The binder, a nanobody, covers a patch of helix, strand and loop on an adenylate cyclase from Bacillales, where greasy side chains lie beside charged ones. Every structure and binding outcome here is computed, and none is measured.

Target: MSQELEIEFKNILTPDEFFRLLNELSLTEDSFVTQVNDYFDTESFALKERQSALRIRHKLDRYTLTLKEPHPDGILETHQSLSSYEMQQFKEQQQLPEGDVKTALLQYGVVIDQLNHLGSLTTKRAELPWRSGLLVLDENQYLTITDYELEFEAKEYHKGKQHFEELLQHFSITTRPTLTKIQRFFEAATLL

Starting nanobody: QVQLQESGGGLVQPGGSLRLSCAASGSVDDIVGIGWYRQDPGKGRELVALILVDVILLYAGSVKGRFTISRDNAKNTVYLEMSSLKPEDTAVYYCNAEVAGEGGGYTEFWGQGTQVTVSS

Structure prediction before any mutation:
Amino acid sequence: MSQELEIEFKNILTPDEFFRLLNELSLTEDSFVTQVNDYFDTESFALKERQSALRIRHKLDRYTLTLKEPHPDGILETHQSLSSYEMQQFKEQQQLPEGDVKTALLQYGVVIDQLNHLGSLTTKRAELPWRSGLLVLDENQYLTITDYELEFEAKEYHKGKQHFEELLQHFSITTRPTLTKIQRFFEAATLL
Amino acid sequence: QVQLQESGGGLVQPGGSLRLSCAASGSVDDIVGIGWYRQDPGKGRELVALILVDVILLYAGSVKGRFTISRDNAKNTVYLEMSSLKPEDTAVYYCNAEVAGEGGGYTEFWGQGTQVTVSS
């Protein structure tokens, strides 16, 4: 199945909170894997207007195209693997092979050859199993900015929210408003 | 709804300092970005400094190192400390708040503006 429902909770971290969590969770540099996200949308921001996002993630020599869409119970993610050649054809020629993401984009009425590269965001990510889900620590780099965030991918919304809030309180992490990585990229790009 | 009230503008000599204040009221817990824009007559507004998601401080290249943005959470007030002011910093300075909306979008709210004039 190339689709999954992702239930996640997110909080921005200060550098002090991030490094304190690394220490408390016994995470080291070797715990992190680097990934690069390239984001795409039309000139009219057709995906942004639908609270959706399209990305290619390069991780461990693999390219994954992902469409993220809002869902009442979380985020619906549709995945499609790309070869290096297919990734290049999409970035350079706006050509996309058949697959679940292409199908979903066409159902939106998105014209594939109108999709433009918006920019790149590099993430150093550590993941660990926690409370029947996945706890994720990110150090993100985009433009001239480095930021840090904590994510929790849960199996169930209500219990997941409770566990995440308990974790933030346990580590004395301030609850903060969230924006997606692509939204933060846009805000920074407008400034710089 | 968010209401923004700027103060602290005025006339200052080159090399001088000013502190601008922006008091926020209303639905302030939903603010995802708050900061300052400036505008010369006949030109568009230029983003000067921004506090994004309470943590990320962003500055325009032209003011980096001279201006400092900060927030007093107890007073819901954002400050712009301006030092080493230059004639080209002359502008109307506007406070701007971005508030998270339904569906992941956001709405902007603006203050009335405060004039900063740098001249000998």
């Amino acid at each position: 199945m190339s689709q999954e429902l992702e239930i996640e909770f997110k909080n921005i971290l200060t550098p002090d909170e991030f490094f304190r969590l690394l220490n408390e969770l016994s995470l080291t540099e070797d715990s992190f894997v680097t990934q690069v996200n390239d984001y795409f949308d039309t000139e009219s921001f057709a995906l942004k207007e639908r609270q959706s996002a399209l990305r290619i993630r390069h991780k461990l020599d693999r390219y994954t195209l992902t469409l993220k869409e809002p869902h009442p119970d979380g985020i619906l993610e549709t995945h499609q693997s790309l070869s290096s050649y297919e990734m290049q054809q999409f970035k350079e020629q706006q050509q996309l092979p058949e697959g679940d993401v292409k199908t979903a984009l066409l159902q939106y009425g998105v014209v594939i050859d109108q999709l433009n590269h918006l920019g790149s965001l590099t993430t150093k990510r550590a993941e660990l199993p926690w409370r029947s889900g996945l706890l994720v620590l990110d150090e993100n780099q985009y433009l001239t900015i480095t930021d840090y965030e904590l994510e929790f991918e849960a199996k169930e919304y209500h219990k997941g929210k409770q566990h995440f809030e308990e974790l933030l309180q346990h580590f004395s992490i301030t609850t903060r408003p969230t924006l997606t990585k692509i939204q933060r990229f846009f805000e920074a790009a407008t400034l710089l | 709804q968010v209401q923004l009230q700027e103060s602290g503008g005025g006339l200052v000599q080159p090399g001088g300092s000013l502190r601008l204040s922006c008091a926020a009221s209303g639905s302030v817990d939903d603010i995802v970005g708050i900061g300052w824009y400036r505008q010369d007559p006949g030109k568009g507004r230029e983003l000067v400094a921004l506090i994004l998601v309470d943590v990320i401080l962003l500055y325009a290249g032209s003011v980096k190192g001279r201006f400092t943005i900060s927030r007093d959470n107890a007073k819901n007030t954002v400050y712009l400390e301006m030092s080493s002011l230059k004639p080209e910093d002359t502008a109307v300075y506007y406070c701007n708040a971005e508030v998270a909306g339904e569906g992941g979008g956001y709405t902007e709210f603006w203050g009335q503006g405060t004039q900063v004039t740098v001249s000998s």

Numbering is sequential along each chain, not by an antibody scheme. Mutated residues are the binder's, and the partners they touch are the target's. Each trial is compared with the parent, the best design so far.

Trial 1. Ile56 in CDR2 rests against target Asp147. If I order I56V, should I expect better or worse binding?

Result: Worse; predicted binding drops, and the parent stays. The complex cannot be modelled reliably, so any reason is tentative: valine may be too short here.

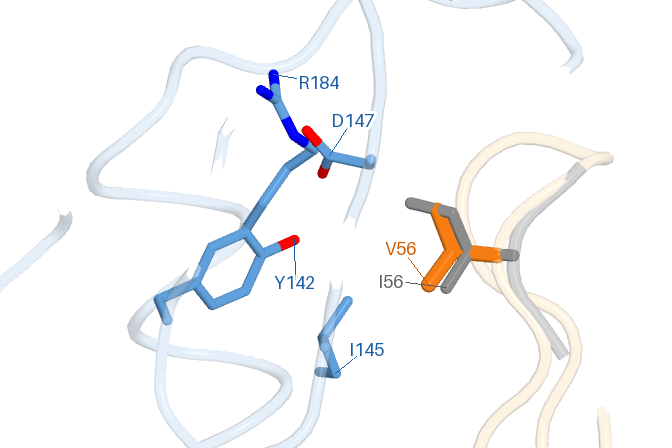
I56V near target Ile145 and Asp147, with the old side chain gray, the new one orange and target residues blue. In every panel, a dashed line is a polar contact in that particular model; the text follows the consensus of the predictions, so the two can differ.

Trial 2. Val55 in CDR2 touches target Ile12 and Arg176. Evaluate V55P: better, worse or equivalent?

Result: A worse predicted binder, not kept. No dependable placement emerges. Proline restricts the backbone and may distort the loop.

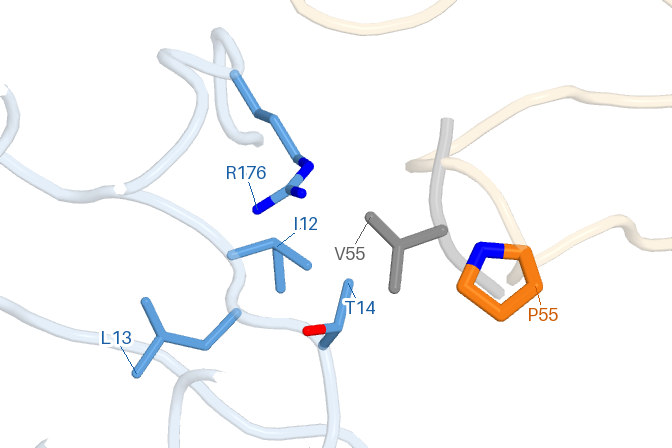
V55P near target Ile12 and Arg176.

Trial 3. In CDR2, Leu52 meets target Leu179, Arg184 and Glu187, while Leu58 meets Ile145, Ala188 and Leu191. Is L52I+L58I expected to enhance or reduce affinity?

Result: Expected to reduce it, so both are dropped. The binding position becomes uncertain. Branching nearer the backbone may spoil the fit at either site.

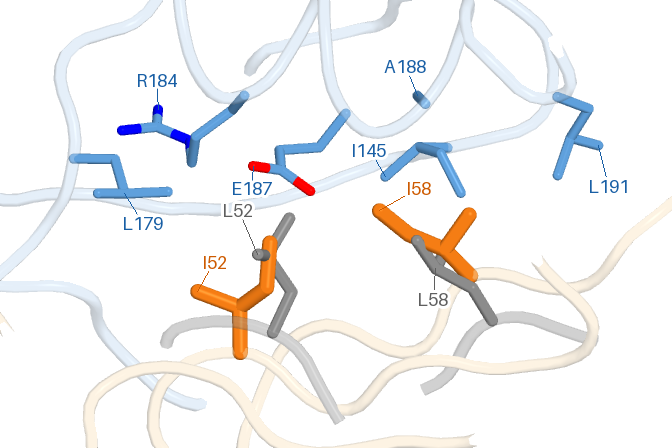
L52I+L58I near target Ile145, Arg184, Glu187 and Leu191.

Trial 4. Val32 in CDR1 lies against target Pro177 and Leu179. Is my colleague right to expect V32A to bind more poorly?

Result: No, it is predicted to bind more strongly and becomes the parent. Ala32 keeps both partners and adds Thr178. Binder Glu102 gains a hydrogen bond to Tyr157, while CDR2 trades some contacts. The smaller side chain may let the nanobody settle differently.

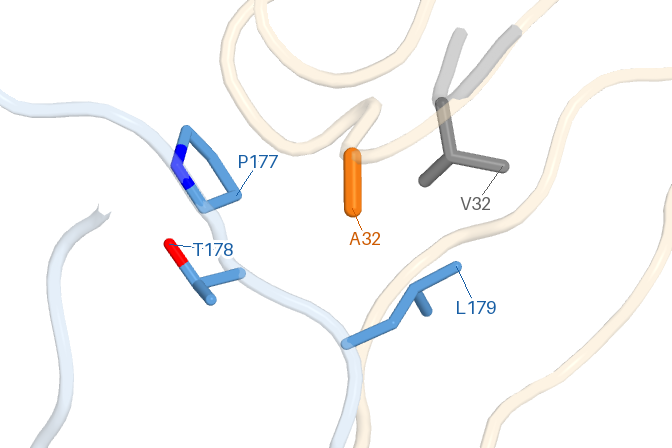
V32A near target Pro177, Thr178 and Leu179.

Trial 5. Ile56 touches target Asp147. Tyr106 in CDR3 lies against Gln183 and hydrogen-bonds through its backbone to Gln51. How is binding affected by I56L+Y106G?

Result: Very negatively in the prediction, and neither is kept. No trustworthy complex forms. Reshaping residue 56, stripping the side chain from 106, or both could be responsible.

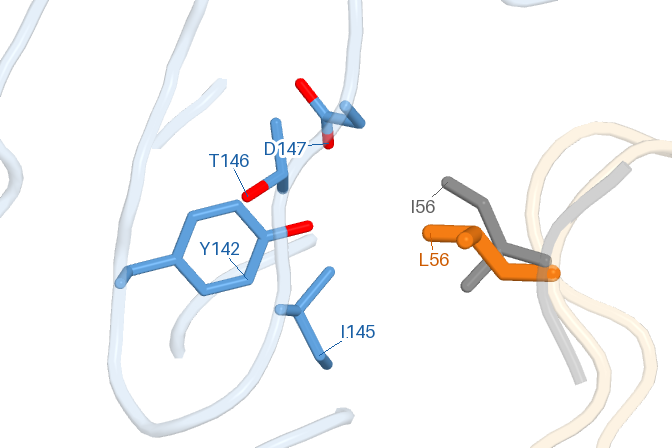
I56L near target Ile145 and Asp147.

Trial 6. Glu98 in CDR3 sits close to target Glu187, also negative. Before I order E98K, should it bind better or worse?

Result: Better; predicted binding improves, giving a new parent. Lys98 forms a salt bridge with Glu187, and binder Gly104 regains a backbone hydrogen bond to Gln183. Turning repulsion into attraction is the likely reason.

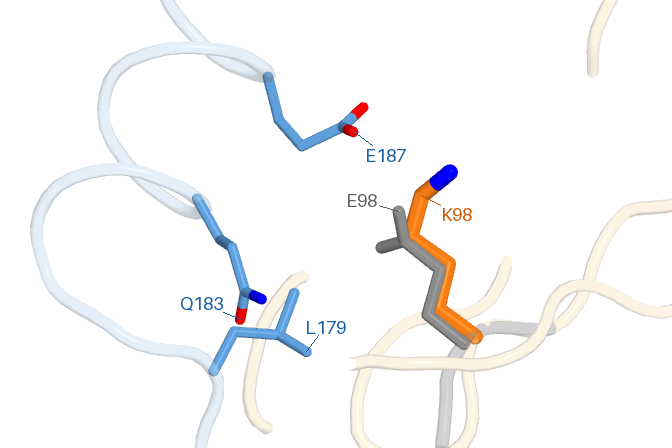
E98K near target Gln183 and Glu187.

Trial 7. Ile31 grazes target Pro177, Ala32 touches Pro177 and Leu179, and Leu52 meets Arg184 and Glu187. Tyr106 contacts Leu179 and Gln183 and hydrogen-bonds to Gln51 and Glu187. How would you rate I31R+A32V+L52I+Y106D?

Result: A far worse predicted binder, and discarded. Arg31 finds no lasting partner, Val32 adds Thr178, and Ile52 exchanges Glu187 for Leu179. Asp106 hydrogen-bonds to Gln183 but brings negative charge near Glu187. That repulsion and the reversal of V32A are both suspects.

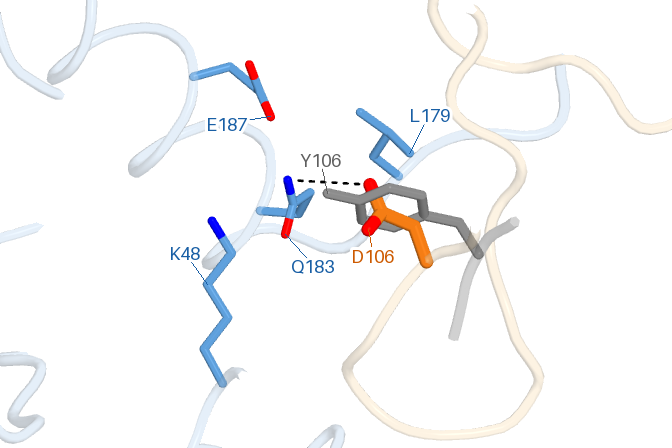
Y106D near target Gln183 and Glu187.

Trial 8. Gly105 in CDR3 only brushes target Gln51 and Gln183. Should G105L raise or lower affinity?

Result: Expected to do neither, so the parent stays. Leu105 reaches Gln51 and Pro70, but these contacts apparently add little.

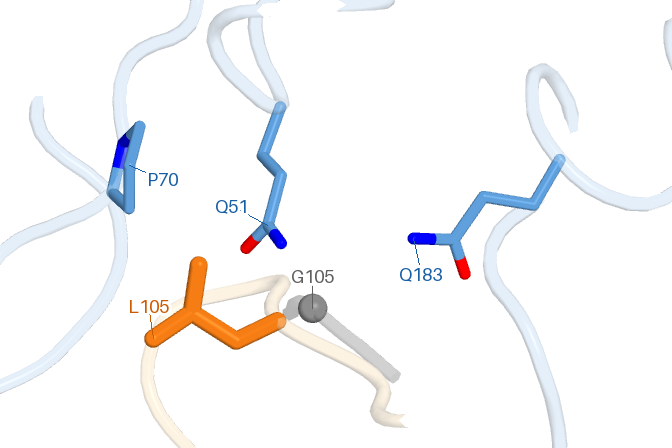
G105L near target Gln51, Pro70 and Gln183.

Trial 9. Gly33 in CDR1 has no regular partner, and Leu52 touches target Arg184 and Glu187. My colleague thinks G33T+L52R will bind more poorly. Do you agree?

Result: No, modelled binding is stronger, and both are carried forward. Thr33 hydrogen-bonds to Glu187. Arg52 forms salt bridges with Asp147 and Glu187 and hydrogen-bonds to Tyr142 and the backbone of Arg184. This network probably outweighs the like charge of Arg184 and some lost CDR2 packing, though neither mutation is tested alone.

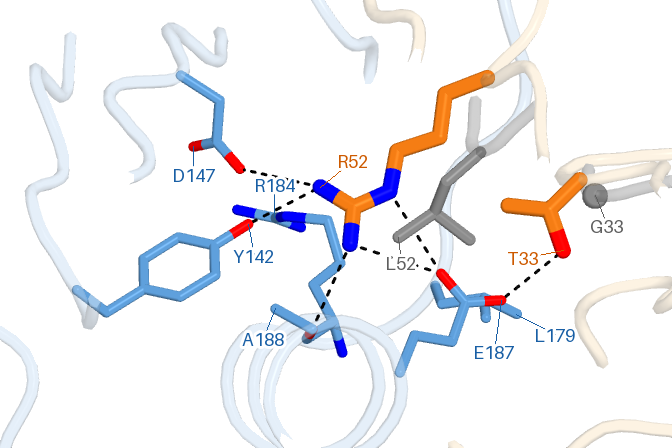
G33T+L52R near target Tyr142, Asp147, Arg184 and Glu187.

Trial 10. Leu58 nestles against target Ile145 and Leu191. What does L58Y do to binding?

Result: Predicted binding falls sharply, and leucine stays. Tyr58 holds no stable contact, and binder Arg52 loses its hydrogen bond to Arg184. This greasy spot seems to suit leucine's shape better than a bulky ring.

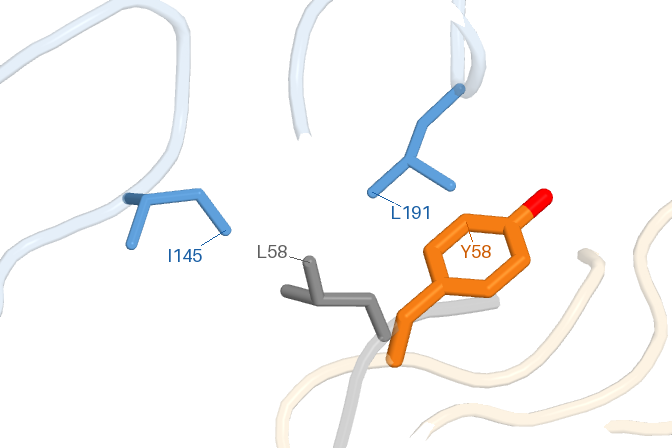
L58Y near target Ile145 and Leu191.

Trial 11. Ala100 in CDR3 skims target Thr178 and Leu179. If I order A100L, can I expect better or worse binding?

Result: Neither; the prediction is about the same, and it is not kept. Leu100 covers Pro177, Thr178 and Leu179, but losses at binder Ala32, Arg52 and Ile56 may cancel the gain.

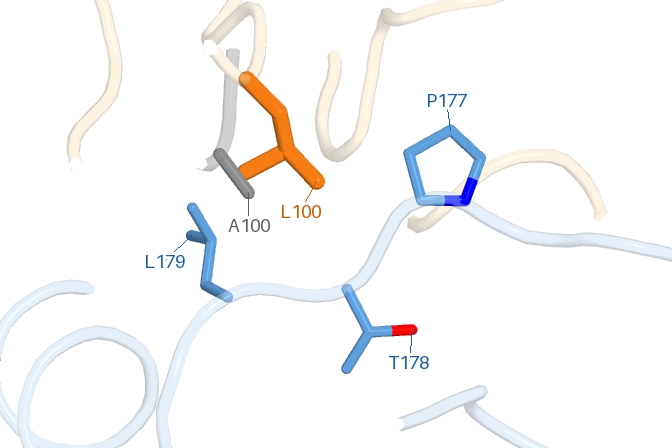
A100L near target Pro177, Thr178 and Leu179.

Trial 12. Glu102 in CDR3 leans on target Tyr157 and hydrogen-bonds to it. Evaluate E102R: better, worse or equivalent?

Result: A better predicted binder, and the new parent. Arg102 still touches Tyr157 but loses the hydrogen bond, and binder Leu58 recovers Ala188. These contacts do not clearly explain the gain, though nearby target Asp73 may favor a positive charge.

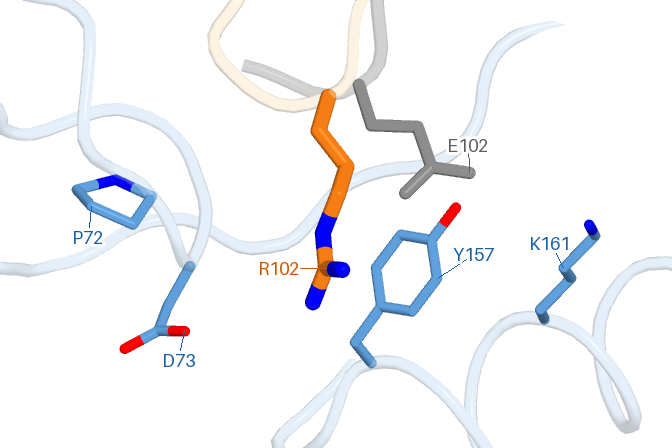
E102R near target Asp73 and Tyr157.

Trial 13. Gly105 lightly touches target Gln51 and Gln183. Is G105A expected to enhance or reduce affinity?

Result: Expected to do neither, and the parent stands. Ala105 merely grazes Gln51. As with leucine, the side chain here seems to matter little.

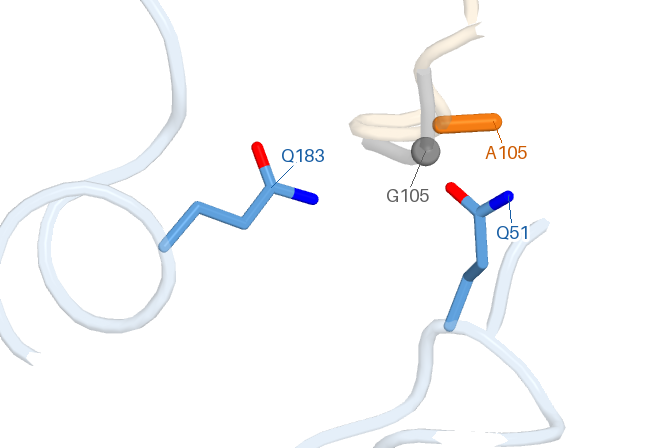
G105A near target Gln51 and Gln183.

Trial 14. Asp30 in CDR1 brushes target Pro177, Val53 in CDR2 touches Arg176, and Leu58 meets Ile145, Ala188 and Leu191. In CDR3, the Gly104 backbone hydrogen-bonds to Gln183. Will D30S+V53T+L58T+G104R bind more poorly, as my colleague suspects?

Result: Yes, predicted binding is much poorer, and all are dropped. Ser30 and Thr53 keep the old contacts, but Thr58 scarcely reaches Ile145, and binder Leu47 loses Leu191. Arg104 gains Ile75 and a hydrogen bond to Gln51 but approaches positive Lys68. Lost hydrophobic packing and repulsion could both contribute.

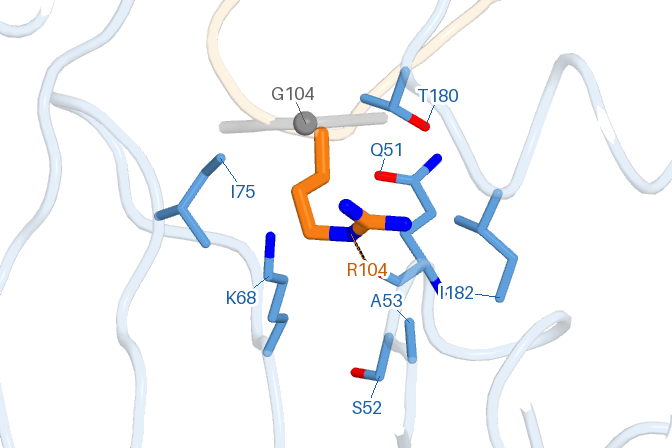
G104R near target Gln51, Lys68 and Ile75.

Trial 15. Asp29 in CDR1 grazes target Pro177, Leu57 in CDR2 has no consistent partner, and Gly105 brushes Gln51 and Gln183. Tyr106 touches Leu179 and Gln183, with a backbone hydrogen bond to Gln51. How is binding affected by D29S+L57M+G105A+Y106L?

Result: Positively in the prediction, and all are kept. Ser29, Met57 and Ala105 make little or no contact, and Leu106 retains only Gln183. Binder Arg102 now forms a salt bridge with Asp73 and hydrogen-bonds to the Pro72 backbone, so a shift in CDR3 may explain the gain. G105A alone is neutral, and the others' roles cannot be separated.

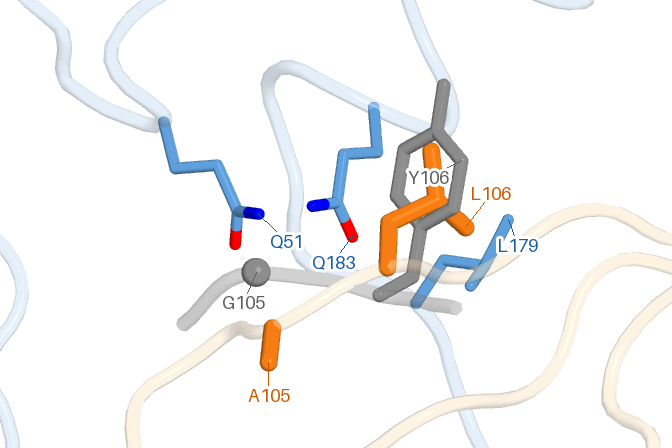
G105A+Y106L near target Gln51, Leu179 and Gln183.

The best design overall carries D29S+V32A+G33T+L52R+L57M+E98K+E102R+G105A+Y106L. It is predicted to bind far better than the starting nanobody, with a confidently modelled interface.

Final nanobody: QVQLQESGGGLVQPGGSLRLSCAASGSVSDIATIGWYRQDPGKGRELVALIRVDVIMLYAGSVKGRFTISRDNAKNTVYLEMSSLKPEDTAVYYCNAKVAGRGGALTEFWGQGTQVTVSS

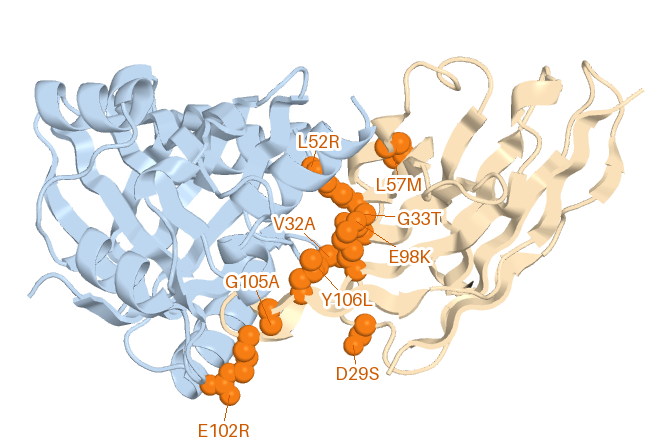
The whole final complex, with the target pale blue, the binder pale orange and side chains that differ from the start as orange spheres.

The predictions favor a binder that meets this target's acidic residues with positive charge: Lys98 at Glu187, Arg52 between Asp147 and Glu187, and Arg102 near Asp73 and Tyr157. Binder Thr33 adds a hydrogen bond to Glu187. They also favor a small Ala32 against the target's Pro177 to Leu179 loop, Leu58 on Ile145 and Leu191, and keeping Val55 and Ile56 in CDR2. Leucine at binder position 106 suffices against Gln183, while extra bulk at 100 or 105 brings no predicted benefit.

They argue against negative charge near target Glu187, proline at binder position 55, valine at 56 and tyrosine at 58. Glycine or aspartate at 106 and arginine at 104 are doubtful too, though each appears only alongside other mutations.